Designing a helical minibinder against inosine-5'-monophosphate dehydrogenase

The site on this Bacillota inosine-5'-monophosphate dehydrogenase posed a problem of mixed chemistry. Its leucines, isoleucines and aromatic rings lay among charged side chains, so a binder had to cover oily surface without burying charges unpaired. All structures and outcomes here were computational predictions, and none came from an assay.

Target, possibly a single domain of the enzyme: MNVERYCVSEKYTIKEVLEQFESYNNRVAIVTSSSNKVIGVVSQGDILRALSAGIGLYTPVNQVIRSSFLHLYKRDLAKAYPIFKKTLISLLPVINEDNELIDFITIGDIYEYLENGGK

Starting binder: SERKKDIKELRELYKKNIKKEKKEIKKLFKNERKEYRGSKNDNKIPIEVMLNYLKIMWKLLDQYSIQ

Predicted starting complex, target first:
Amino acid sequence: MNVERYCVSEKYTIKEVLEQFESYNNRVAIVTSSSNKVIGVVSQGDILRALSAGIGLYTPVNQVIRSSFLHLYKRDLAKAYPIFKKTLISLLPVINEDNELIDFITIGDIYEYLENGGK
Amino acid sequence: SERKKDIKELRELYKKNIKKEKKEIKKLFKNERKEYRGSKNDNKIPIEVMLNYLKIMWKLLDQYSIQ
């Protein structure tokens, strides 16, 4: 699981999140607490909209994430595909009952799923 | 084939959505640029910093259809 590439701490500033996006050539990240609990998903667009509304660059990212986020409880690409198509997200956390991150699904995984005939 | 059609359709949906988002954000930063010149508010971001992060965002547009 490539956590370093797709996860950021809730204590990261917006500036640090944007820097990580640049470093990994990414547009989205899962925001986690110190106990590996997923508290949200943040995109480059979410951050840029917050900045344009006057939110400071050094604001913790947890202040610009939504109150809820789409997720699954197991890696189920058949369930994930219609979610991606309907909502156009790029990253979907897979969490357990304690909201701990156990996996995630990317748009690349969806393309591979379709290439393999839905398997 | 049908699989190639589904993949192509999905790529076009994401491409269209990204273009729409870029246009919306450009409008927001255009208004911010006007206000920035008349204000020294700590909550406001220098326009050059905003443009730099817009460049980072636009850089990924070319990659959306490959991945």
């Amino acid at each position: 699981m490539n956590v370093e590439r797709y996860c950021v701490s809730e204590k990261y500033t917006i500036k640090e999140v944007l820097e990580q996006f640049e470093s990994y050539n990414n547009r989205v990240a899962i925001v986690t607490s110190s106990s590996n609990k997923v508290i949200g998903v943040v995109s480059q667009g979410d951050i840029l909209r917050a900045l344009s509304a006057g939110i400071g660059l050094y604001t913790p990212v947890n202040q610009v994430i939504r109150s809820s986020f789409l997720h699954l409880y197991k890696r189920d690409l058949a369930k994930a595909y219609p979610i991606f198509k309907k909502t156009l997200i790029s990253l979907l956390p897979v969490i357990n009952e304690d909201n701990e991150l156990i996996d995630f699904i990317t748009i690349g995984d969806i393309y591979e799923y379709l290439e393999n005939g839905g398997k | 084939s049908e699989r190639k059609k589904d993949i192509k359709e999905l790529r076009e949906l994401y491409k269209k959505n990204i273009k729409k988002e870029k246009k919306e954000i450009k409008k927001l930063f255009k208004n911010e640029r006007k206000e920035y010149r008349g204000s020294k508010n700590d909550n406001k971001i220098p326009i050059e910093v905003m443009l730099n992060y817009l460049k980072i965002m636009w850089k990924l547009l070319d990659q959306y259809s490959i991945q």

The binder had 67 residues and met the target with two helices. Every mutation below belonged to the binder, and each design was built on the running best and compared with it.

1. The first design combined Asp6 to Tyr and Arg11 to Lys in the first helix with Met50 to Leu in the second. Asp6 had grazed target Tyr81, while Arg11 and Met50 had rested on target Tyr111 and Leu51, respectively. Predicted binding was essentially unchanged, and the starting design remained the running best. Tyr6 found no lasting partner, but Lys11 and Leu50 kept the old contacts, plausibly because they offered similar chemistry.

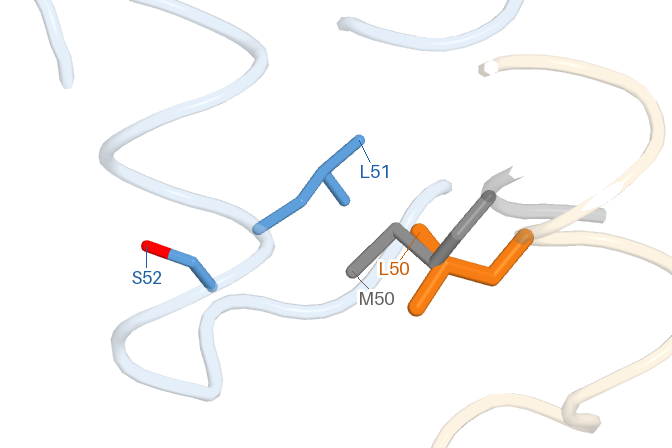
Met50 to Leu beside target Leu51 and Ser52, with the old side chain gray, the new one orange and target residues blue. Each close-up shows one of several predicted models, with close polar atoms joined by dashes; only those that persist from model to model count as bonds in the text.

2. Leu10, which lay against target Lys85 and Tyr111, was mutated to Val. The predicted effect was strongly negative, and the binder could no longer be placed reliably. Valine is shorter and branches close to the backbone, so it may have both fallen short of the target and suited the helix less well.

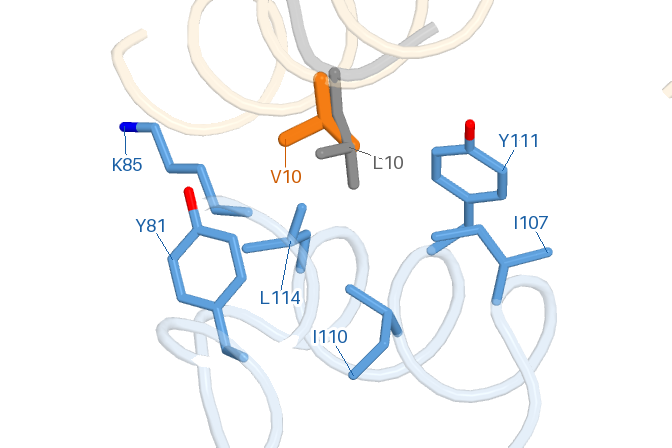
Leu10 to Val among target Lys85, Ile107, Ile110 and Tyr111.

3. Tyr14 to Ala changed a first-helix residue that hydrogen-bonded to the backbone of target Phe84 and Ile89 and nestled against target Leu88, Ile89 and Ile107. Predicted binding was greatly reduced, with no dependable binding arrangement. Alanine has neither a ring to cover hydrophobic surface nor a hydroxyl to satisfy backbone groups, and probably both were missed.

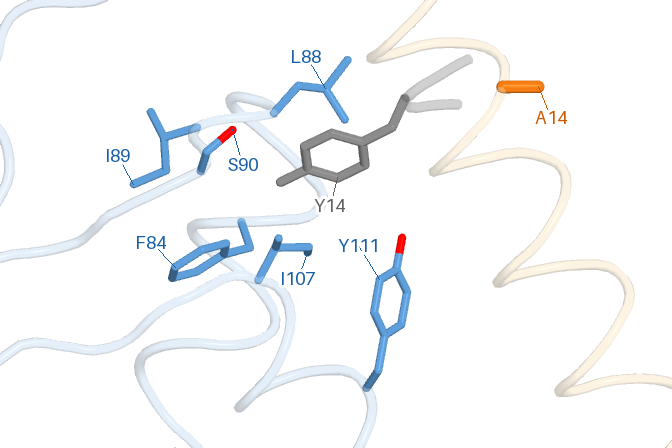
Tyr14 to Ala, overlaid on the earlier design's pose, near target Phe84, Leu88, Ile89 and Ile107.

4. Lys59 to Arg altered a second-helix residue with no stable target contact. Predicted binding improved, making this the running best. Arg59 formed a salt bridge with target Glu22, perhaps helped by the reach of its guanidinium group. The binder also shifted, bringing its Leu10 onto target Ile107 and separating its Glu21 from target Arg49, so the new bridge may not have been the whole explanation.

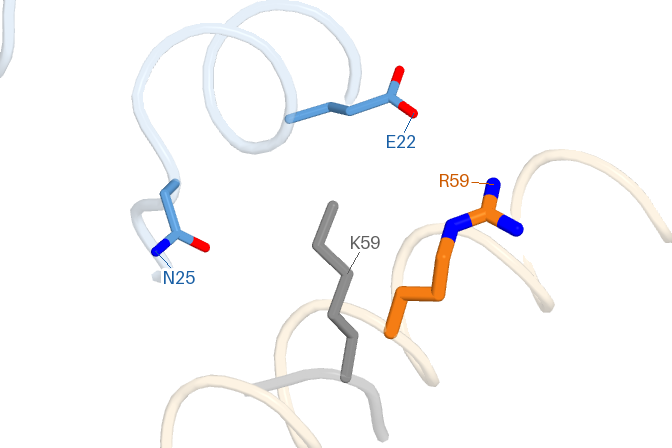
Lys59 to Arg near target Glu22 and Asn25.

5. Glu21 to Gln was paired with Pro46 to Asp. Glu21 now bridged to target Arg27 and lay against target Leu48, whereas Pro46, in the second helix, had no consistent partner. The predicted effect was strongly positive, and both mutations entered the running best. Gln21 kept Leu48 without the salt bridge, Asp46 stayed clear, and binder Leu60 gained a backbone hydrogen bond to target Arg27. A neutral amide may have been easier to bury beside leucine, or losing proline may have steadied the helix; the pairing left this open.

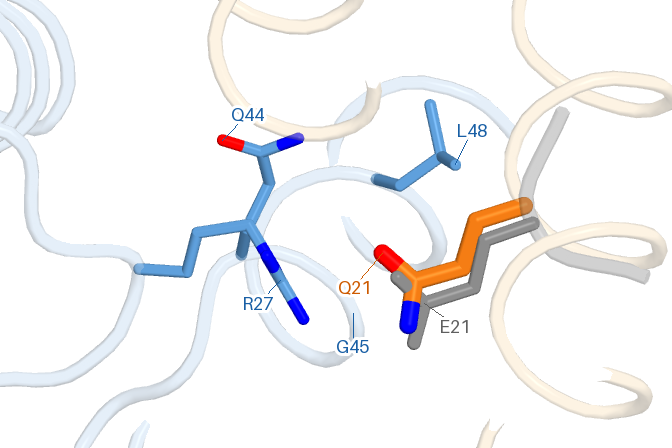
Glu21 to Gln near target Arg27, Gln44, Gly45 and Leu48.

6. Next came Arg3 to Glu and Leu54 to Phe. Arg3, near the binder's amino terminus, had touched target Gly117, and Leu54 had only brushed target Leu51. Predicted binding was reduced. Both replacements kept those same contacts, which therefore did not explain the loss.

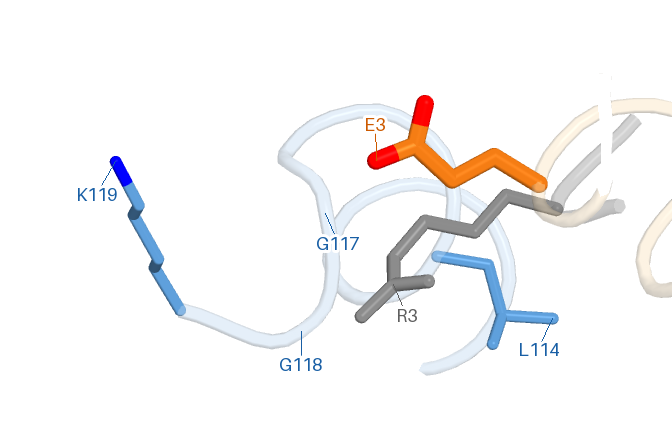
Arg3 to Glu near target Leu114, Gly117 and Lys119.

7. Met57 to Trp enlarged a second-helix residue that sat against target Leu18, Gln44 and Leu51 and made a backbone hydrogen bond with Gln44. The predicted effect was sharply negative. Trp57 touched target Gln44 and Leu48 but lost Leu18, Leu51 and the hydrogen bond, while binder Leu60 left target Phe21. The rigid indole probably could not fit where flexible methionine had, and displaced its neighbors.

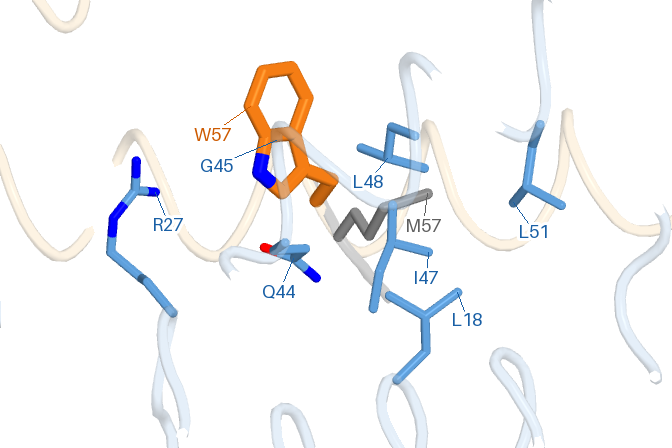
Met57 to Trp among target Leu18, Gln44, Leu48 and Leu51.

8. Val49 to Ile and Ile66 to Tyr both concerned the margins. Val49 had skimmed target Leu57 and Tyr58, and Ile66, in the binder's tail, had skimmed target Arg27. The predicted effect was neutral, and neither was kept. Ile49 remained just as marginal and Tyr66 made no lasting contact, so the added bulk apparently found little to cover.

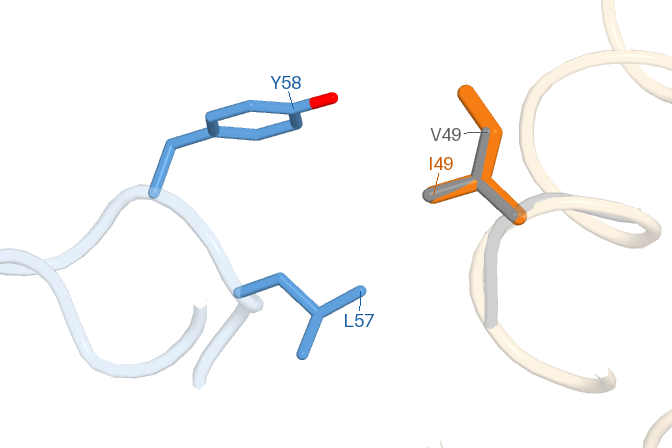
Val49 to Ile beside target Leu57 and Tyr58.

9. This design carried Leu13 to Tyr, Ile18 to Glu and Met57 to His. Leu13 had leaned on target Leu88, Ile18 had grazed target Arg27, and Met57 had met target Leu18, Gln44 and Leu51. Predicted binding was severely reduced, and the binder's position became uncertain. A polar ring among leucines made His57 a plausible cause, though the other mutations could have contributed.

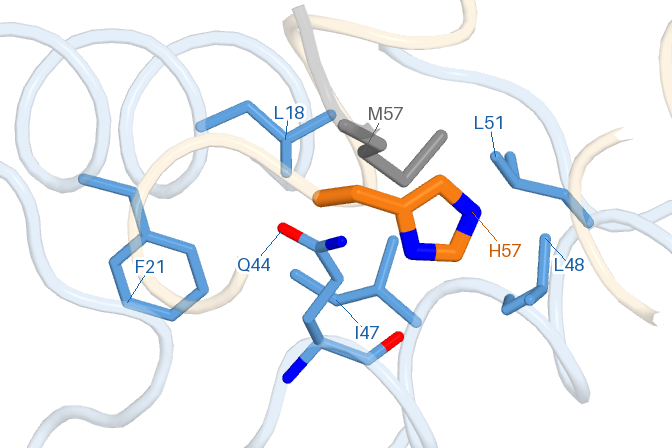
Met57 to His, overlaid on the earlier design's pose, near target Leu18, Gln44 and Leu51.

10. Arg11 to Lys was tested alone, at a residue lying along target Tyr111. Predicted binding was effectively unchanged, so arginine stayed. Lys11 kept the contact, suggesting that the ring accepted either long, positively charged side chain.

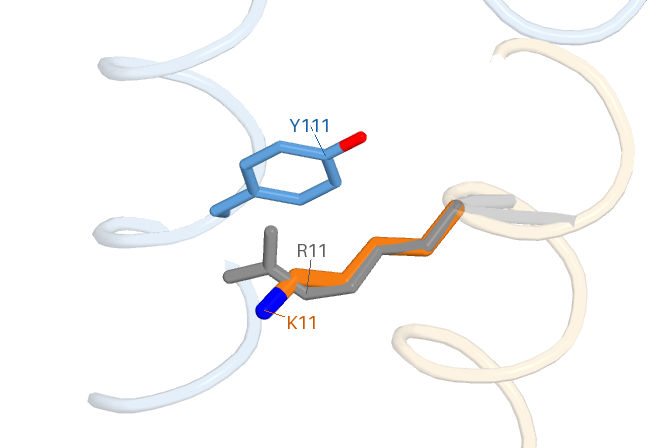
Arg11 to Lys beside target Tyr111.

11. The binder's last residue, Gln67, which made glancing contact with target Ile107, was mutated to Trp. The predicted effect was negligible, and the running best stood. Trp67 settled on no target residue, probably because a loose chain end could not hold the ring in place.

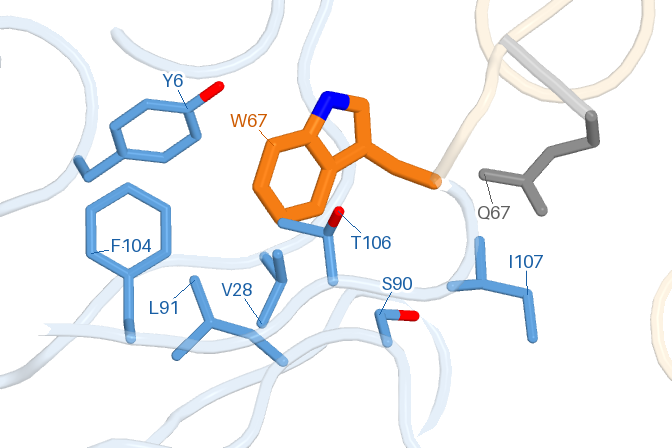
Gln67 to Trp, with the old binder overlaid on the new pose, near target Phe104, Thr106 and Ile107.

12. Ile7 to Leu, Glu24 to Met and Asn43 to Thr arrived together. Ile7 had contacted target Leu114 and Glu115, Glu24 had hydrogen-bonded to target Ser52, and Asn43 had no regular partner. Predicted binding improved, and all three joined the running best. Leu7 added target Tyr111, Met24 lay across target Leu48 and Arg49, and Thr43 remained unengaged. Binder Arg3 and Asp6 also reached target Leu114. Broader nonpolar coverage was a likely reason, although no mutation could be credited alone.

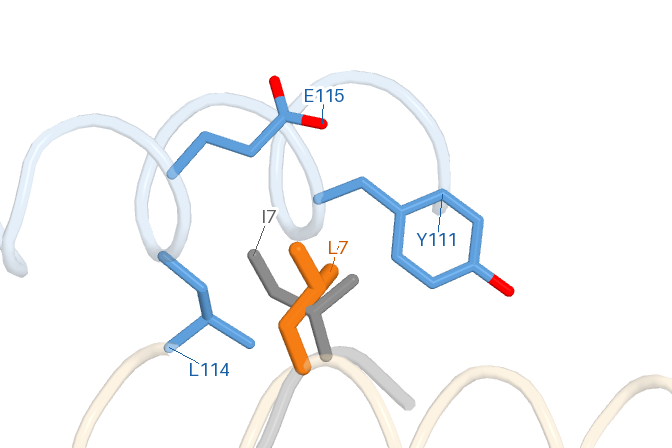
Ile7 to Leu against target Tyr111, Leu114 and Glu115.

13. Leu7 to Ala accompanied Arg11 to Lys and Ile66 to Val. Leu7 had spanned target Tyr111, Leu114 and Glu115; Arg11 had touched Tyr111 and by now bridged to Glu115; Ile66 had been unengaged. Predicted binding was about unchanged, and none was adopted. Ala7 retained only Leu114, Lys11 kept both partners, and Val66 stayed free. This tolerance suggested that a large side chain at position 7 was not essential.

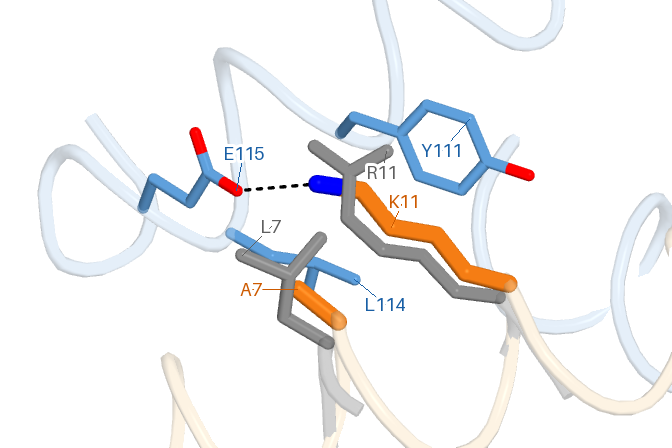
Leu7 to Ala and Arg11 to Lys near target Tyr111, Leu114 and Glu115.

14. Tyr53 to Pro and Gln63 to Gly both fell in the second helix. Tyr53 had covered target Lys15, Leu18, Glu19 and Leu57, hydrogen-bonding to Glu19, and Gln63 had hydrogen-bonded to target Asn25. The predicted effect was strongly negative. The binder shifted, Pro53 met target Phe21 instead, and Gly63 lost its partner. Proline and glycine both destabilize helices, so backbone disruption probably compounded the lost contacts.

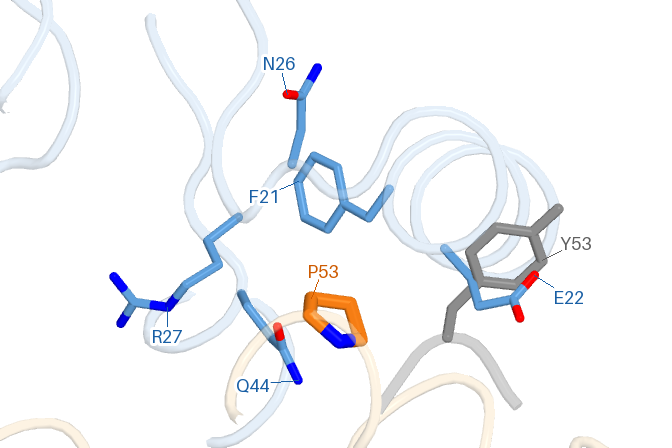
Tyr53 to Pro, with the old binder overlaid on the new pose, near target Phe21, Glu22 and Arg27.

15. Tyr53 to Leu was combined with Asp6 to Leu. Tyr53 had the same contacts, including its hydrogen bond to target Glu19, and Asp6 had rested on target Leu114. Predicted binding was essentially unchanged, leaving the running best in place. Leu53 gave up Glu19 but held target Lys15, Leu18 and Leu57, while Leu6 only grazed target Tyr81 and Leu114. A helix-compatible hydrophobic residue seemed sufficient at position 53.

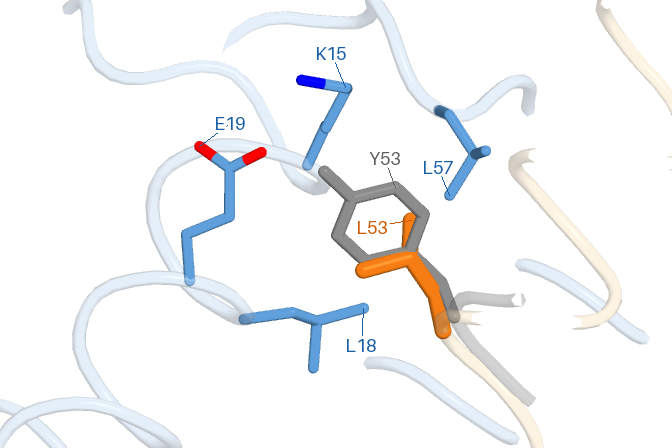
Tyr53 to Leu among target Lys15, Leu18, Glu19 and Leu57.

16. Met57 to Ala came with Gln63 to Asp. Met57 now touched target Leu18, Gln44 and Leu48, and Gln63 bonded to target Asn25. The predicted effect was negative. Asp63 preserved that hydrogen bond, and Ala57 kept Gln44, including the backbone hydrogen bond, but reached neither leucine. Lost hydrophobic filling was the likelier cause, though it was not isolated.

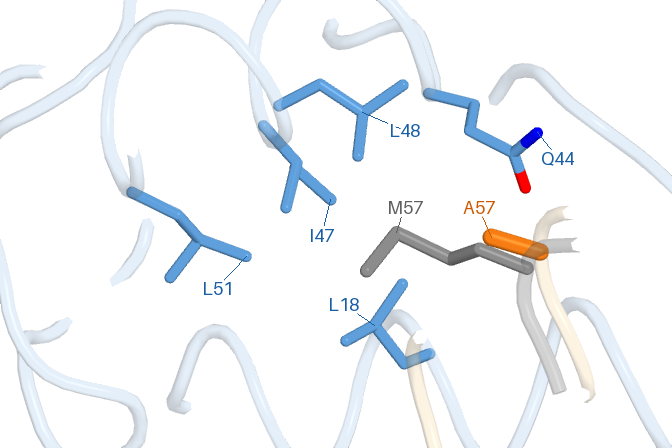
Met57 to Ala near target Leu18, Gln44 and Leu48.

17. Leu13 to Pro, Leu61 to Phe and Gln63 to Lys changed residues that had contacted target Leu88, Arg27 and Asn25, respectively. Predicted binding was reduced. Pro13 still touched Leu88 and Phe61 added target Gln44, but Lys63 lost the hydrogen bond to Asn25. Binder Arg3 and Asp6 also slipped off target Gly117 and Leu114, hinting that proline had distorted the first helix.

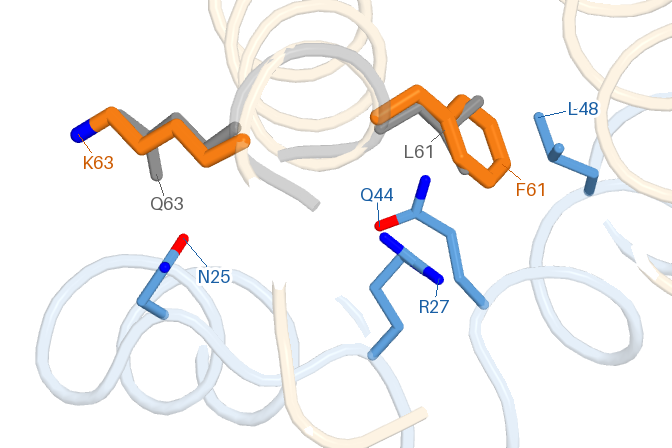
Leu61 to Phe and Gln63 to Lys near target Asn25, Arg27 and Gln44.

18. Arg11 to Lys and Ile66 to Val were tried as a pair. Arg11 had engaged target Tyr111 and Glu115, and Ile66 had no steady partner. The predicted effect was neutral, and neither was retained. Val66 stayed free, and Lys11 kept Tyr111 without the salt bridge, which therefore seemed to contribute little.

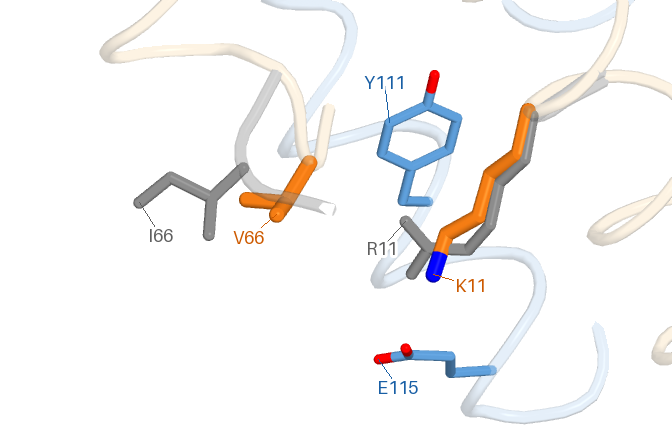
Arg11 to Lys and Ile66 to Val, with target Tyr111 and Glu115.

The best design overall was design 12, with a confidently modelled interface and greatly improved predicted binding over the start. It carried Ile7 to Leu, Glu21 to Gln, Glu24 to Met, Asn43 to Thr, Pro46 to Asp and Lys59 to Arg.

Final binder: SERKKDLKELRELYKKNIKKQKKMIKKLFKNERKEYRGSKNDTKIDIEVMLNYLKIMWRLLDQYSIQ

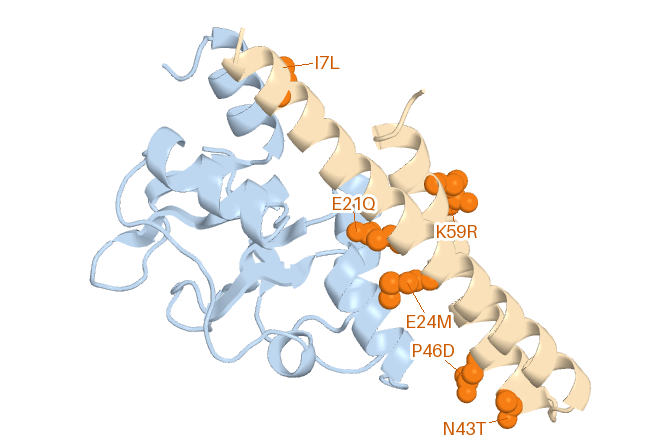
The final complex, with the target pale blue, the binder pale orange and side chains that differ from the start as orange spheres.

For this target, the predictions favored well-fitted hydrophobic anchors on both binder helices. The first needed Leu10 against target Lys85, Ile107 and Tyr111, and Tyr14 reaching the backbone of target Phe84 and Ile89. The second did best with flexible Met57 between target Leu18 and Leu48, Tyr or Leu at position 53, and Arg59 paired with target Glu22. Uncharged Gln21 and Met24 beside target Leu48 were also favored, though only in combination with other mutations. Binder positions 7 and 11 and the tail tolerated the changes tried. The predictions argued against shrinking Leu10 or Tyr14, against rings or alanine at position 57, and, less directly, against proline within the contacting stretches of either helix.